Q: The target is an S1 motif domain-containing protein from Lachnospiraceae.

Target sequence: MLVRILNVRRESLEGMGVNADVKSVTQDTQHENLKKCRVQSKYAGKVTDVYNGVVYIRLSNGANAVAYACYDYRTPGEKDDVSFAVTKIDEERGVAVGIITRIIRQNL

Starting binder: SNPSDDPFDPAFVLAIAKEVLPRARSKGEVRRVVRETLREAGVDSEKAINLTAFIAREIMEAQS

The predicted pose of the binder on its target:
């Protein structure tokens, strides 16, 4: 099996954990790093959390990303190093959206 | 119909890219095969073709 559908539910994006005060300081940093992301580009990243089939990633450029699909036969886990391909920039939520094309290293 | 009608949805993009892999003999054929495969799925969007071709090529690269 070379494709994994990661998305059981998509509503977990609301659980990004940003409130208004933290959001204003974090938003400046997130917006700067998100500007480094381009659709149809790949970035290395580290998985920060897996929740309801959604994989949350901190990219090496500092941006936050969310993967809804994974090509690797293995299931991504927290702290795994992954290759992430951007399909969309979600400025409202401050994340790059995309696909894990490969798990580089699993840190079980 | 397809549960996902958004041609930019990551799950849809990946599903199409997977269909393309056995049809394309090289990275050079990927865009043409993606266009054909997306057309079969009712999608005729250059942006969707470009994105899906990019994902298919990345997968082919990761396998080499």

A: All structures and binding outcomes here are computational predictions, and none has been measured.

Q: In the first step, is the N50D variant predicted to retain less affinity than the starting binder?

A: Yes, far less is predicted. Asn50, in the binder's third helix, only grazes the target's Gln40, yet with aspartate the complex cannot be modelled reliably. The added negative charge may be unwelcome, but so faint a contact doesn't explain the loss.

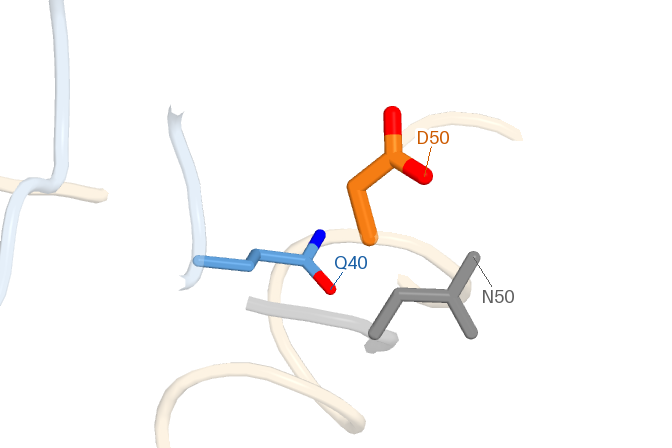
N50D on the parent's pose near target Gln40, with the old side chain gray, the new one orange and target residues blue. In every panel, a dashed line is a polar contact in that particular model; only those that persist from model to model count as bonds in the text.

Q: Briefly: I55V and binding?

A: It greatly impairs predicted binding. Ile55, also in the third helix, rests against the target's Ile99, and the valine variant has no dependable placement. Valine is just one carbon smaller, which suggests that this hydrophobic contact needs isoleucine's full reach.

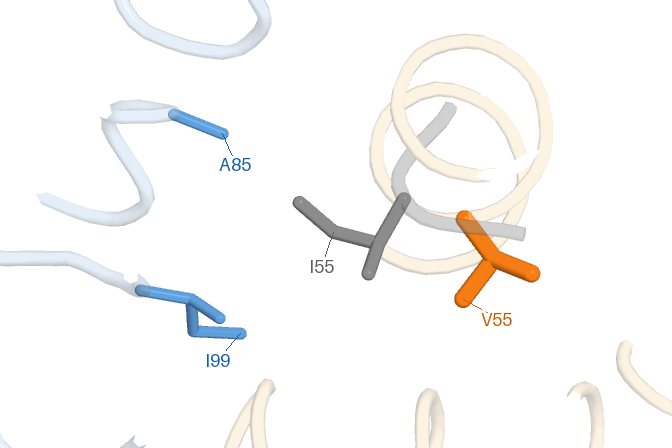
I55V on the parent's pose, with target Ala85 and Ile99.

Q: Does T37A weaken or strengthen modelled binding?

A: Neither; the prediction holds about steady. Position 37 lies in the binder's second helix, where neither threonine nor alanine keeps a lasting contact with the target. The substitution is not kept, so the starting binder remains the parent sequence.

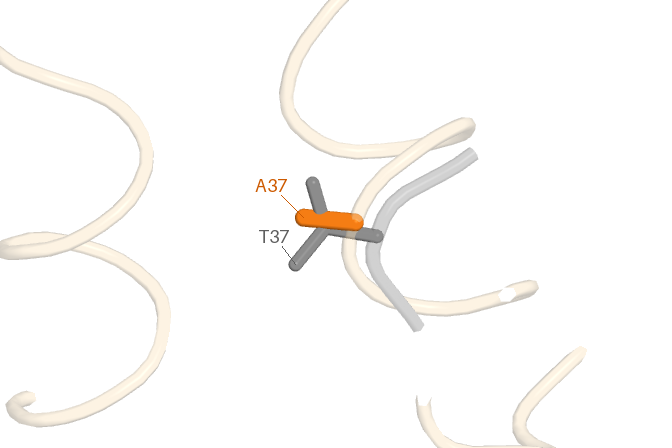
T37A, with no target residue close enough to be drawn.

Q: Is the L51S variant expected to bind less well than the parent sequence?

A: Yes, much weaker binding is predicted. Leu51, in the third helix, lies against the target's Gln40 and Thr87, whereas serine leaves the binding mode uncertain. Even polar residues offer carbon surfaces for packing, and a small, polar serine probably cannot cover them.

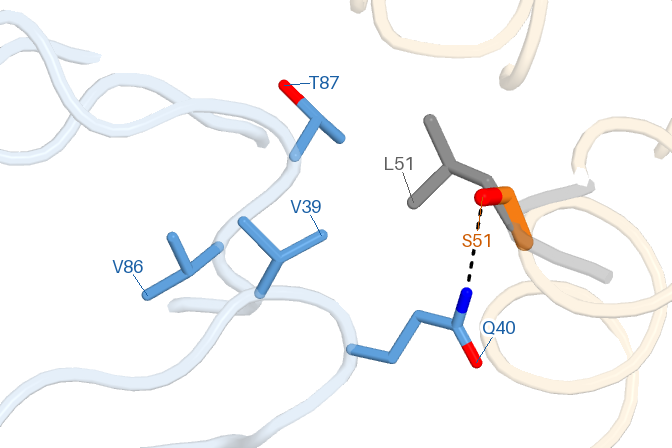
L51S with target Val39, Gln40, Val86 and Thr87.

Q: After L14F, is the binder predicted to bind more or less avidly?

A: Far less avidly, the model suggests. Leu14, in the first helix, nestles among the target's Ala69, Cys70, Tyr71 and Ile99. With phenylalanine, no trustworthy arrangement emerges. Both residues are hydrophobic, so the likely trouble is a rigid ring crowding a space that suits leucine.

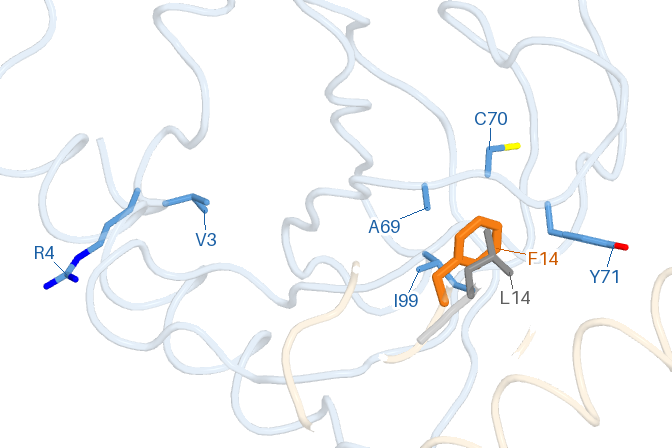
L14F with target residues including Ala69, Cys70, Tyr71 and Ile99.

Q: Does the I55Y variant retain less predicted affinity than the parent sequence?

A: Yes, its computed affinity is far lower. Tyrosine replaces the isoleucine that meets the target's Ile99 with a bulky, hydroxyl-bearing ring, and the docking becomes unreliable. Since the smaller valine also fares badly, this site appears to select for a particular size and shape.

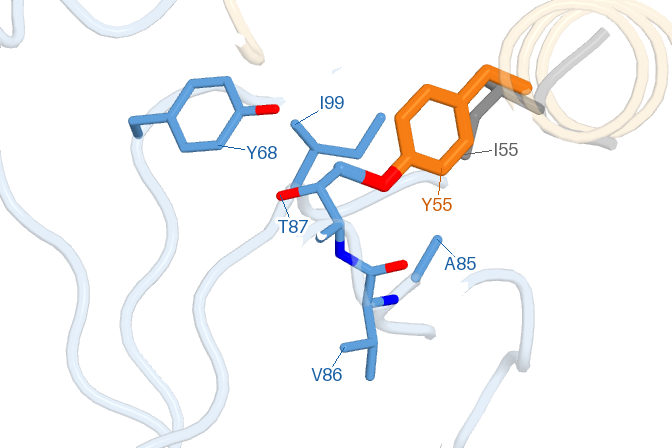
I55Y with target Tyr68, Ala85, Val86, Thr87 and Ile99.

Q: Briefly: F54T and binding?

A: Modelled binding is severely impaired. Phe54, in the third helix, lays its ring against the target's Gln40 and Ser41, on a strand. The threonine variant finds no convincing position, perhaps because a short, branched side chain cannot replace that broad surface.

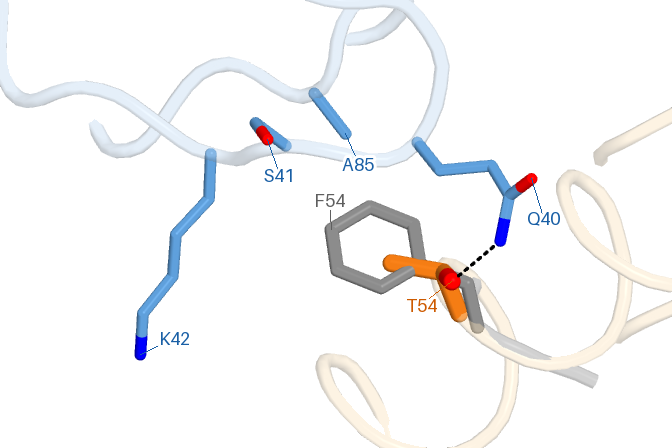
F54T with target Gln40, Ser41, Lys42 and Ala85.

Q: Does Q63V weaken or strengthen computed binding?

A: It weakens predicted binding sharply. Gln63, near the end of the third helix, both hydrogen-bonds to the target's Tyr71 and leans against it. With valine, the complex is poorly defined. Its side chain is shorter and cannot hydrogen-bond, and either difference could matter.

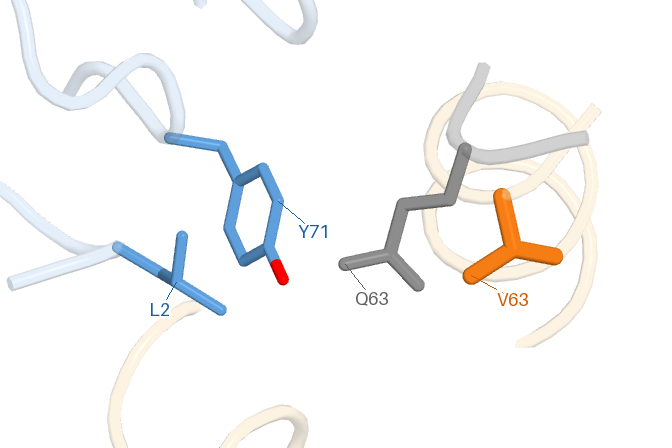
Q63V on the parent's pose, with target Leu2 and Tyr71.

Q: Is the P10L variant predicted to bind less well than the parent sequence?

A: Yes, far poorer binding is expected. Pro10, at the start of the first helix, tucks against the target's Tyr68, Gly98 and Ile99, while leucine yields no credible fit. Glycine lets a partner come close to the backbone, which may suit a compact proline. Proline may also help set the helix's starting geometry.

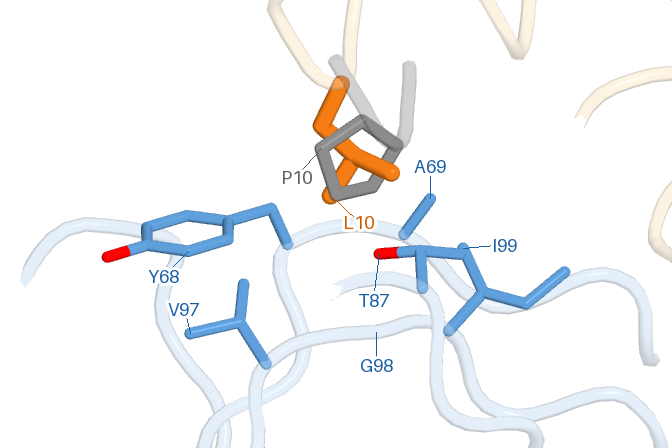
P10L with target residues including Tyr68, Gly98 and Ile99.

Q: After I59T, is the binder expected to bind more or less avidly?

A: Much less avidly, by prediction. Ile59, in the third helix, sits against the target's Tyr71. Threonine keeps that contact and also meets the target's Thr101, so lost contacts don't explain the result. Possibly a smaller, more polar side chain is a poorer partner for the aromatic ring.

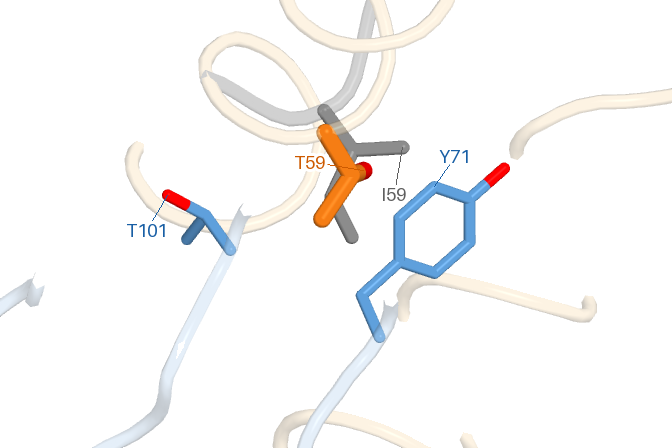
I59T with target Tyr71 and Thr101.

Q: Does the N50L variant retain less computed affinity than the parent sequence?

A: Yes, considerably less in the model. Leucine replaces the asparagine that brushes the target's Gln40, and the binder's placement becomes doubtful. Leucine is neutral, so charge alone cannot account for both substitutions here. Asparagine's amide may matter, though the contacts don't show how.

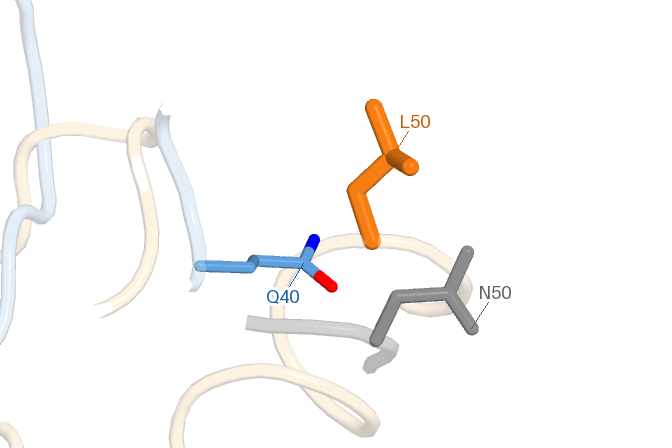
N50L on the parent's pose, with target Gln40.

Q: Briefly: F54M and binding?

A: A large impairment is predicted. The phenylalanine ring against the target's Gln40 and Ser41 gives way to a flexible chain, and no reliable complex results. Methionine is sizeable and hydrophobic, so those properties alone seem insufficient.

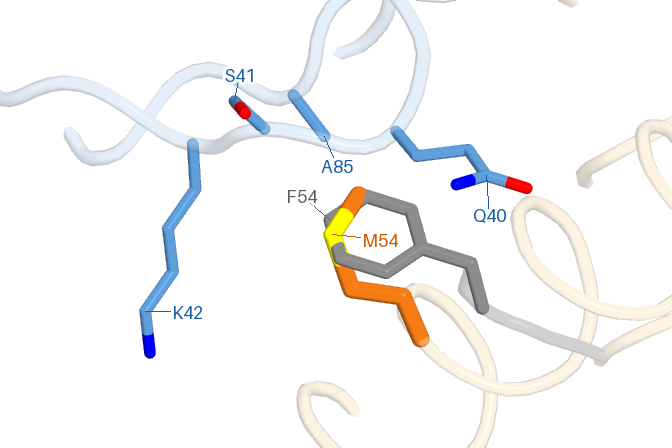
F54M with target Gln40, Ser41, Lys42 and Ala85.

Q: Does E58A weaken or strengthen predicted binding?

A: It is computed to weaken binding greatly. Glu58, in the third helix, lies along the target's Lys42 and forms a salt bridge with it. The alanine variant cannot be placed with certainty, plausibly because it gives up both the charge pairing and the packing.

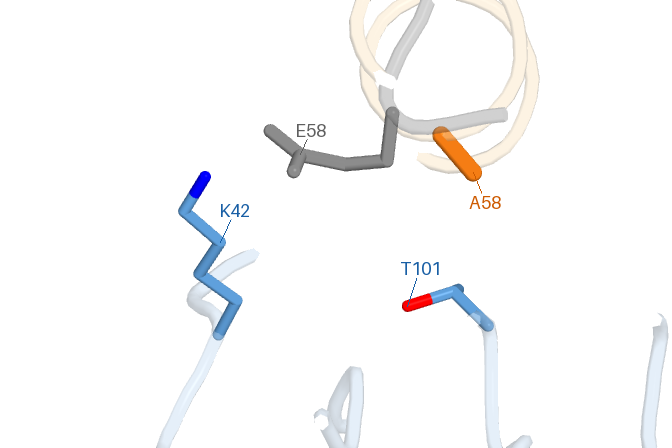
E58A on the parent's pose, with target Lys42 and Thr101.

Q: Would the F54H variant be expected to bind less well than the parent sequence?

A: Yes, the prediction is for much weaker binding. Histidine keeps an aromatic ring at the position facing the target's Gln40 and Ser41, but a smaller, more polar one, and the binding mode is unresolved. Alongside threonine and methionine, this suggests a need for a broad, flat, nonpolar face.

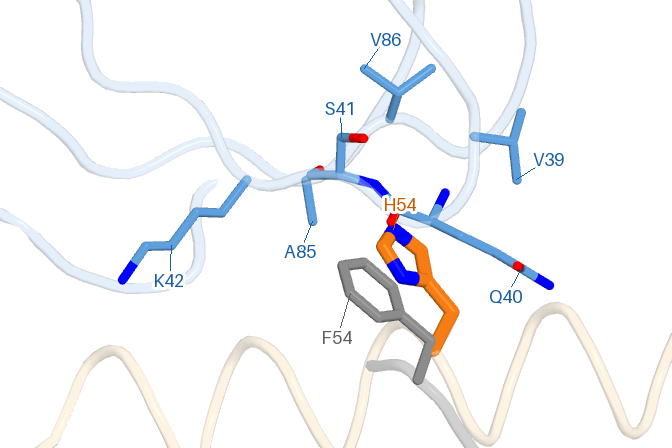
F54H with target residues including Gln40, Ser41 and Lys42.

Q: After A11V, is the binder computed to bind more or less avidly?

A: More avidly, according to the prediction. Ala11, in the first helix, just brushes the target's Ala69, and valine lightly touches Tyr68 as well. A little more hydrophobic surface against this target loop may help, although such light contacts are only a partial explanation. The variant becomes the parent sequence.

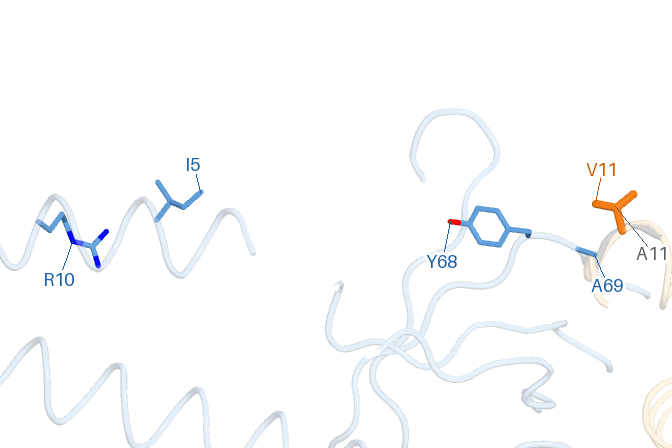
A11V with target Ile5, Arg10, Tyr68 and Ala69.

Q: Does the L21M variant retain less modelled affinity than this new parent sequence?

A: No, it is predicted to hold more. Leu21, further along the first helix, rests on the target's Tyr71, and so does methionine. The unchanged partner leaves the gain unexplained, but a flexible, sulfur-containing chain may settle better against the ring. The substitution is kept.

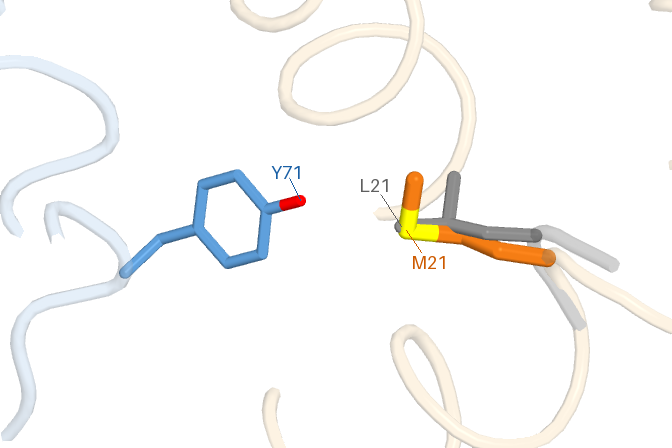
L21M with target Tyr71.

Q: Which design is best overall?

A: The one carrying A11V and L21M, which is predicted to bind far better than the starting binder, with a confidently modelled interface.

Final binder: SNPSDDPFDPVFVLAIAKEVMPRARSKGEVRRVVRETLREAGVDSEKAINLTAFIAREIMEAQS

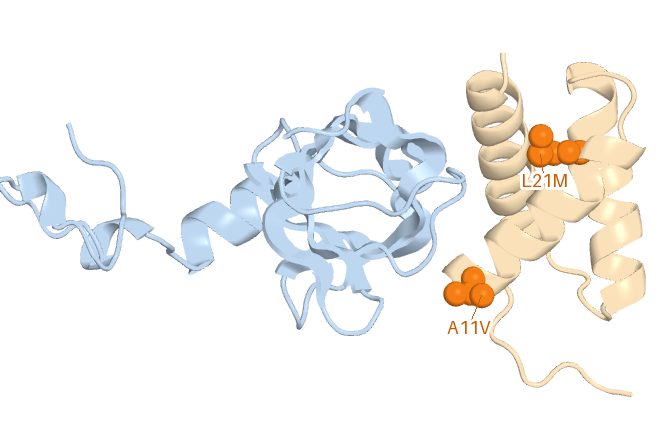
The final complex, with the target pale blue, the binder pale orange and side chains that differ from the start as orange spheres.

Q: What does this target want from a binder?

A: The predictions favor closely fitted nonpolar side chains from the first and third helices around the target's Ile99 and Tyr71. Binder Pro10, Val13, Leu14 and Ile55 gather at Ile99, while Leu14, Lys18, Met21 and Ile59 lie against Tyr71, which also hydrogen-bonds to Gln63. Along the target's Gln40 to Lys42 strand, they favor leucine at binder position 51, phenylalanine at 54 and glutamate at 58 to pair with the lysine. Binder Ala62 meets target Arg102, though its importance is untested, like that of Val13 and Lys18.

In the binder, the predictions argue against added bulk at 10, 14 or 55, smaller or more polar residues at 51, 54, 55 or 59, methionine at 54, and losing Glu58 or Gln63. They also favor keeping Asn50, despite its faint contact. The predicted gains come from modest hydrophobic changes facing the target's Tyr68 to Tyr71 loop: valine at binder position 11 and methionine at 21.